# Antibody side chains against a DUF3243 protein

The target is a DUF3243 domain-containing protein from Clostridiales Family XVII. Incertae Sedis.

Target sequence: MAKGVPGSFRDLKSRTAEKLRKGENDVPEDVVEMGNSMLNAGVEPKSPQDRVAKRMWKNSGPREKEALAGMVTRMAKDDNEKS

Starting antibody Fv: VH: EVQLVESGGGLVQPGGSLRLSCAASGFTFSNYGMNWVRQAPGKGLEWVGEINNEQAALTTHYAESVKGRFTISRDDSKNSLYLQMNSLKTEDTAVYYCARAPDPFGLVPEPGANEAPWGQGTTVTVSS VL: DIVMTQTPLSLSVTPGQPASISCKSSQSLKNLNGNSDLNWVLQKPGQSPQRLIYEASKRFSGVPDRFSGSGSGTDFTLKISRVEAEDVGVYYCMQTYDWDTFGQGTKLEIK

Every structure and binding outcome here comes from a computed prediction of the interface, not from measurement.

## The heavy-chain loops and their light-chain neighbours

The first variant, H:A56L in CDR-H2, is predicted to be neutral. (H: and L: mark the heavy and light chains, each numbered sequentially; target residues have no prefix.) Alanine only grazes A67 and G70, whereas leucine rests against A67 and M71. The added nonpolar contact brings no evident advantage, so the starting design remains the current lead.

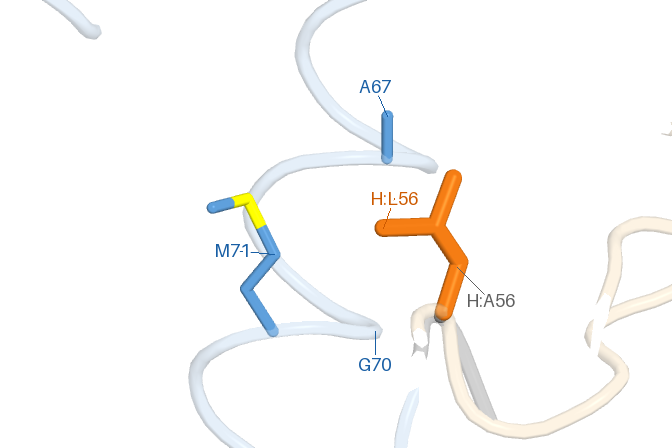
H:A56L beside A67, G70 and M71, with the old side chain gray, the new one orange and target residues blue. These views use one predicted model apiece and draw its polar contacts as dashes; some don't hold up in repeat predictions, and the text doesn't count them.

H:A56R + H:F105H is expected to reduce affinity. In the current lead, H:F105 of CDR-H3 covers A67, L68 and M71, with H:A56 at the edge of that patch. The variant cannot be placed reliably, so its contacts are unknown. Both mutations bring polar groups toward a nonpolar surface, and either could be responsible.

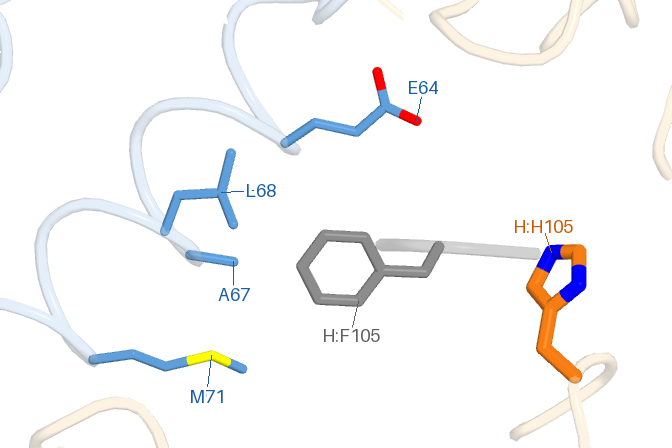
H:F105H, overlaid on the earlier design's pose, with E64, A67, L68 and M71.

With H:Q55T in CDR-H2, predicted affinity is essentially unchanged. Glutamine and threonine both skim G70, M71 and R74, which suggests that neither contributes much. The mutation is not kept.

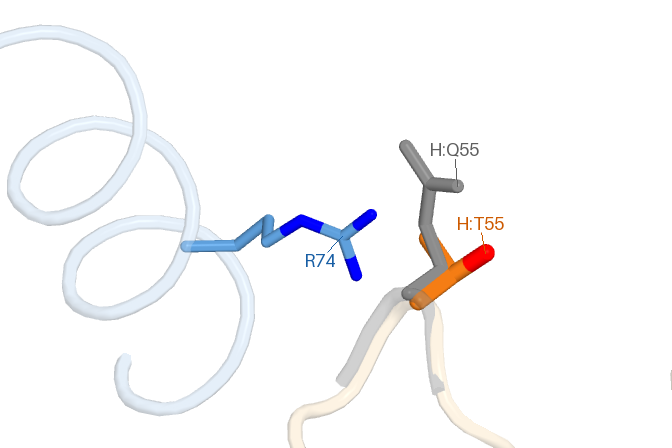
H:Q55T near the target's R74.

The pair H:A57D + L:W99S is predicted to be deleterious. H:A57 sits against G70, while L:W99 in CDR-L3 lies along R63 and E66 and hydrogen-bonds to R63 through its backbone. No dependable pose emerges for the variant. Aspartate may be hard to bury against the helix, and serine offers little of tryptophan's broad surface, but the two effects cannot be separated.

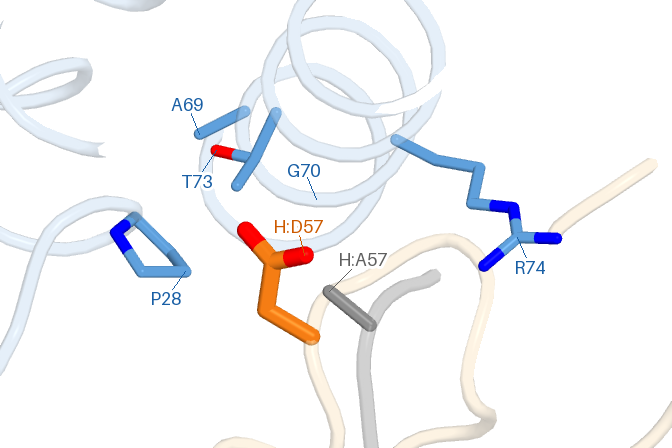
H:A57D, superimposed on the earlier design's pose, among P28, A69, G70, T73 and R74.

Shortening a CDR-H2 acid with H:E54D is predicted to be neutral. Both side chains form a salt bridge with R74, so this pairing appears to tolerate a shorter reach. Elsewhere, H:P104 gains contact with E64. The current lead stays as it is.

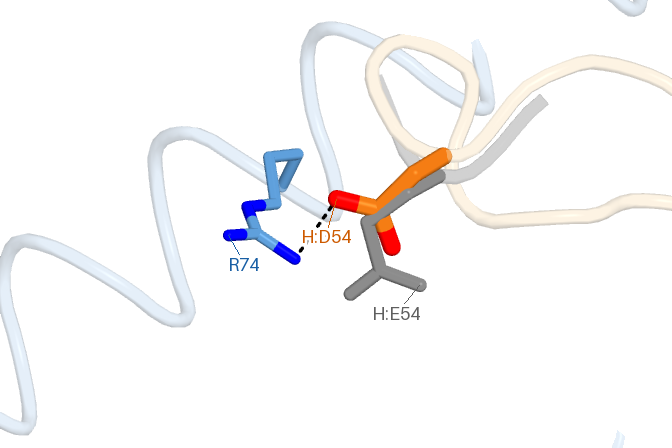
H:E54D and the target's R74.

Combining H:A101V + L:N31F is expected to reduce affinity. Both original residues meet the target only lightly: H:A101 in CDR-H3 at R63, and L:N31 in CDR-L1 at N59 and E64. The variant's placement is uncertain. Larger side chains might crowd the interface or reshape their loops, since light contact need not mean spare room.

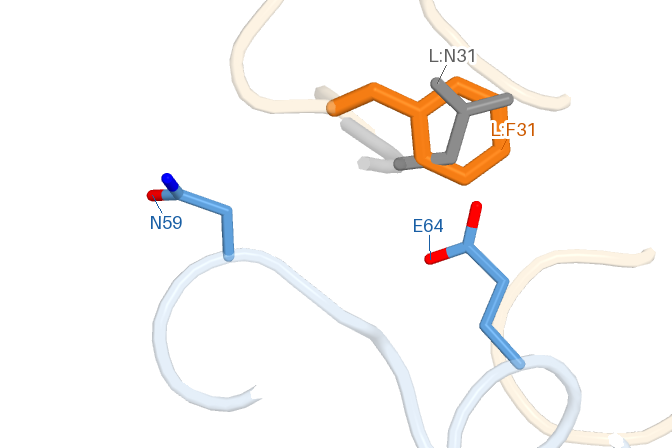
L:N31F, overlaid on the earlier design's pose, near N59 and E64.

For H:F105M + L:L32A, the prediction is neutral, and neither mutation is kept. Methionine retains L68 but gives up the ring's contacts with A67 and M71. In CDR-L1, alanine loses M56 yet still touches N59 and preserves the backbone hydrogen bonds to N59 and E64. Those bonds need no long side chain, which may explain the tolerance.

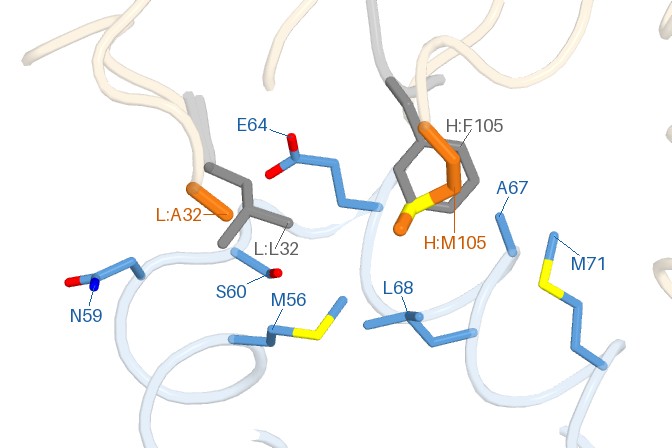
H:F105M + L:L32A with M56, N59, S60, E64, A67, L68 and M71.

## Around R63 and the adjoining nonpolar patch

L:W99T + L:D100Q, both in CDR-L3, is predicted to be deleterious. It removes the tryptophan ring that lies against R63 and E66, along with the charge that lets L:D100 form a salt bridge with R63. The new contacts cannot be modelled with confidence. Both variants that replace L:W99 fare poorly, although neither changes it alone.

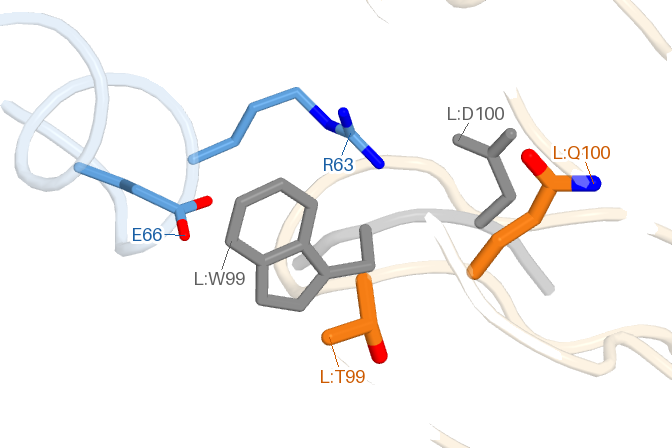
L:W99T + L:D100Q beside R63 and E66.

H:P104V, in CDR-H3, is expected to enhance affinity. Proline contacts R63 and A67; valine keeps R63 and exchanges A67 for E64. Its branched side chain may fit better against the aliphatic stems of these charged residues, or removing proline's constraint may let the loop settle differently. This variant becomes the current lead.

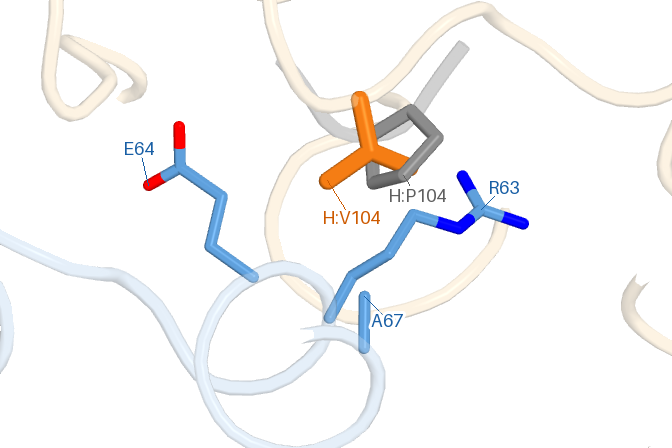
H:P104V with R63, E64 and A67.

On that background, H:A56L + H:F105L is predicted to be beneficial. H:L105 keeps phenylalanine's contacts with E64, A67 and L68 but releases M71, while H:L56 reaches A67 and M71 where alanine hardly met the helix. H:A57 also gains T73, although L:D37 now lies near the similarly charged E64. The leucines may share the nonpolar patch well, but H:A56L alone is predicted to be neutral in the starting design, and H:F105L is not tested alone. Both pass into the current lead.

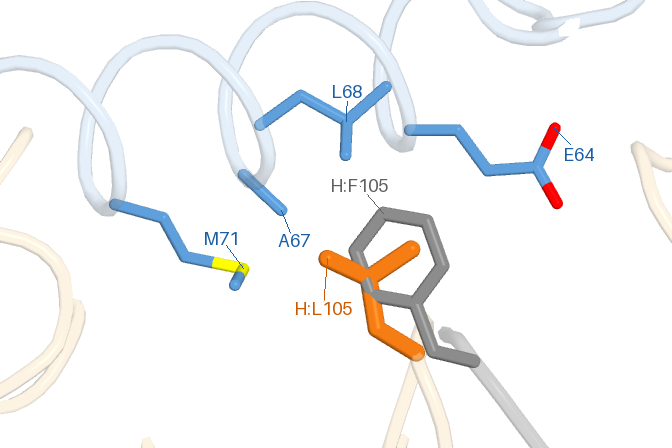
H:F105L beside E64, A67, L68 and M71.

L:T96D + L:D100P is expected to reduce affinity sharply. Both CDR-L3 positions hold R63 in the current lead, L:T96 by a backbone hydrogen bond and L:D100 by a salt bridge. The variant has no trustworthy pose. Proline removes a charge and restricts the backbone, and the new aspartate evidently does not compensate.

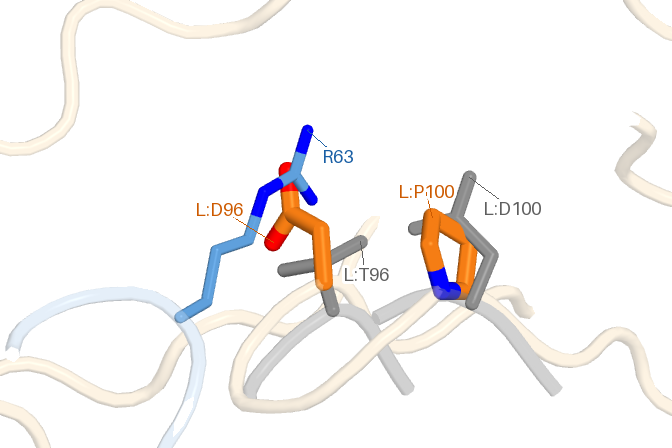
L:T96D + L:D100P around R63.

H:L56A + L:D98S is predicted to be neutral. Alanine withdraws to glancing contact with A67, G70 and M71. In CDR-L3, serine rests on P62 as aspartate does, and L:W99 gains contact with P62 too. This hints that H:L56 is dispensable, unless serine offsets its loss. The current lead retains H:L56 and L:D98.

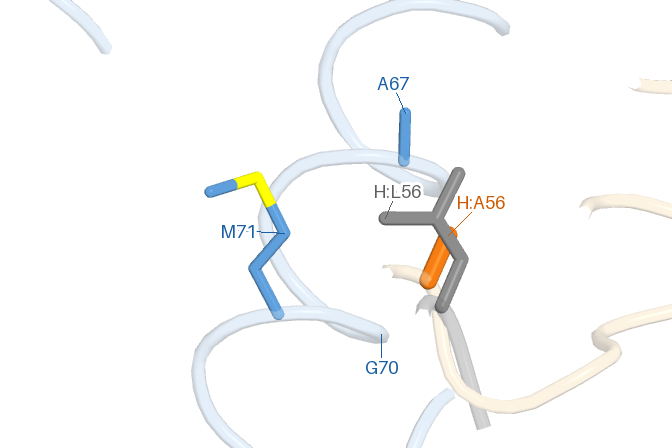
H:L56A near A67, G70 and M71.

The prediction for H:L105I + L:D98Q is strongly deleterious. Isoleucine touches E64, A67 and L68 just as leucine does, and glutamine keeps aspartate's contact with P62, so the contacts do not explain the result. Branching closer to the backbone could strain CDR-H3, but the glutamine could equally be responsible.

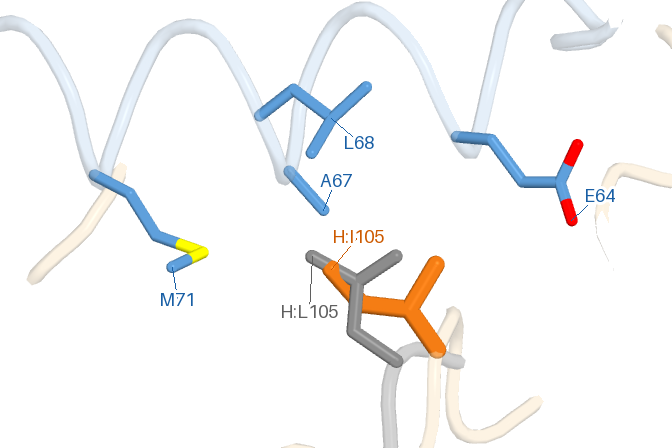
H:L105I with E64, A67, L68 and M71.

On its own, L:T96D is expected to reduce affinity greatly. The backbone hydrogen bond to R63 survives, so no lost contact accounts for this. One possibility is that another carboxylate is costly near L:D100 and H:E50, which already pair with R63. This mutation could be enough to explain the outcome of L:T96D + L:D100P, leaving the proline's own cost unknown.

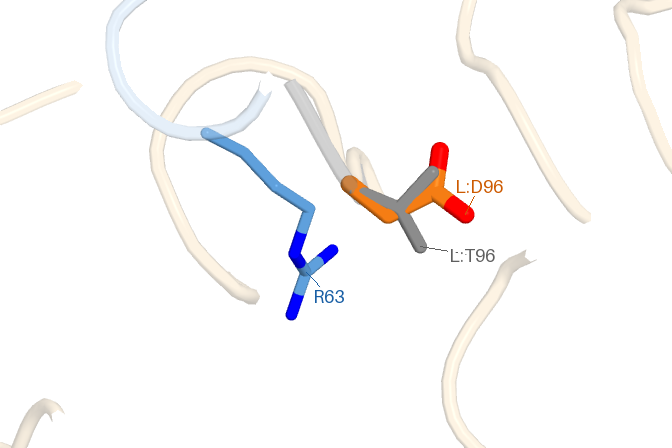
L:T96D beside R63.

## The light-chain loops along M56 to E64

In CDR-L1, L:N31F + L:L32F is predicted to be strongly deleterious. In the current lead, L:N31 brushes N59 and E64, while L:L32 lies against M56 and N59 and hydrogen-bonds to E64 through its backbone. The variant cannot be positioned with confidence, and two adjacent rings may be too bulky here. Both variants containing L:N31F lose ground, though each carries a second mutation.

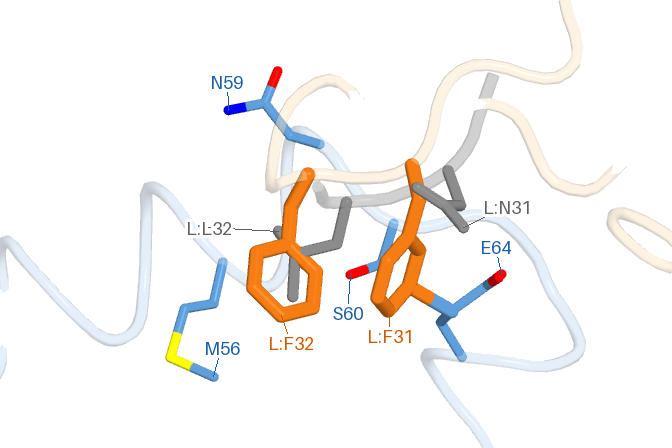
L:N31F + L:L32F with M56, N59, S60 and E64.

L:N33F + L:D98A is expected to enhance affinity. L:N33 in CDR-L1 has no consistent target contact, and phenylalanine only just reaches E64. Alanine keeps aspartate's contact with P62, which L:W99 now joins, while H:E50 comes close to the like-charged E66. A small nonpolar residue may suit the proline ring better than an acid does, but neither mutation can be credited separately. Both enter the current lead.

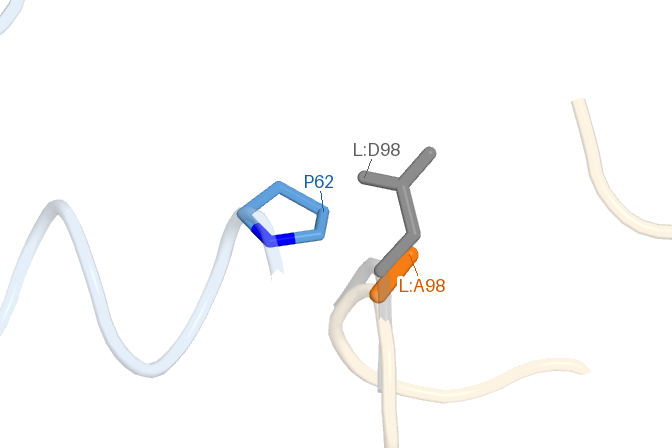
L:D98A next to P62.

L:L32V + L:F33I is predicted to be deleterious. Valine keeps N59 and the backbone bond to E64, and rests against E64 in place of M56. Isoleucine loses the ring's faint contact with E64. Farther away, H:V104 gains A67 and H:L105 regains E64, but the framework residue H:H61 loses its hydrogen bond to E66. Losing M56 is an incomplete explanation, because the variant containing L:L32A tolerates it. Neither mutation is kept.

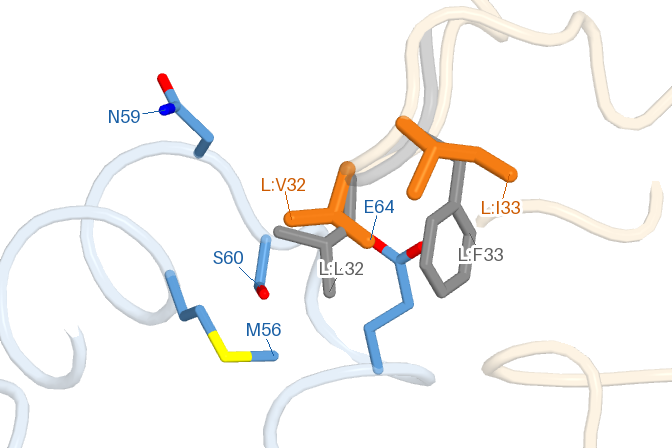
L:L32V + L:F33I near M56, N59, S60 and E64.

## The interface as a whole

The best design of the series carries H:A56L + H:P104V + H:F105L + L:N33F + L:D98A. Together these mutations are expected to enhance affinity greatly over the start, although confidence in the modelled interface is moderate.

Its sequence: VH: EVQLVESGGGLVQPGGSLRLSCAASGFTFSNYGMNWVRQAPGKGLEWVGEINNEQLALTTHYAESVKGRFTISRDDSKNSLYLQMNSLKTEDTAVYYCARAPDVLGLVPEPGANEAPWGQGTTVTVSS VL: DIVMTQTPLSLSVTPGQPASISCKSSQSLKNLFGNSDLNWVLQKPGQSPQRLIYEASKRFSGVPDRFSGSGSGTDFTLKISRVEAEDVGVYYCMQTYAWDTFGQGTKLEIK

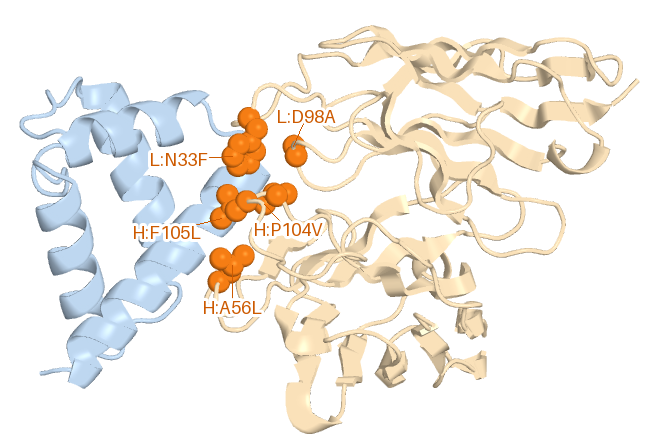
The whole complex, with the target pale blue, the binder pale orange and side chains that differ from the start as orange spheres.

The predictions favor a binder that surrounds R63. The acids H:E50 and L:D100 supply salt bridges, the backbones of L:T96 and L:W99 supply hydrogen bonds, and H:P102, H:V104 and the L:W99 ring provide nonpolar surface. Valine in place of H:P104 is the one predicted gain traced to a single mutation. Farther along the helix, H:H61 hydrogen-bonds to E66, and either H:E54 or H:D54 can pair with R74.

Over A67, L68 and M71, the models favor nonpolar side chains, here H:L105, H:L107 and the apparently less important H:L56, with the small H:A57 against G70 and T73. On the light-chain side, they favor L:Y97 and a small, uncharged L:A98 at P62, combined with L:F33 and a backbone bond from L:L32 to E64.

The clearest change to avoid, on these predictions, is L:T96D. Paired mutations also caution, less directly, against polar or charged residues facing the nonpolar patch or G70, against replacing L:W99 or L:D100, and against aromatic bulk in place of L:N31. Even conservative-looking pairs such as H:L105I + L:D98Q can carry a large predicted cost while keeping the same contacts.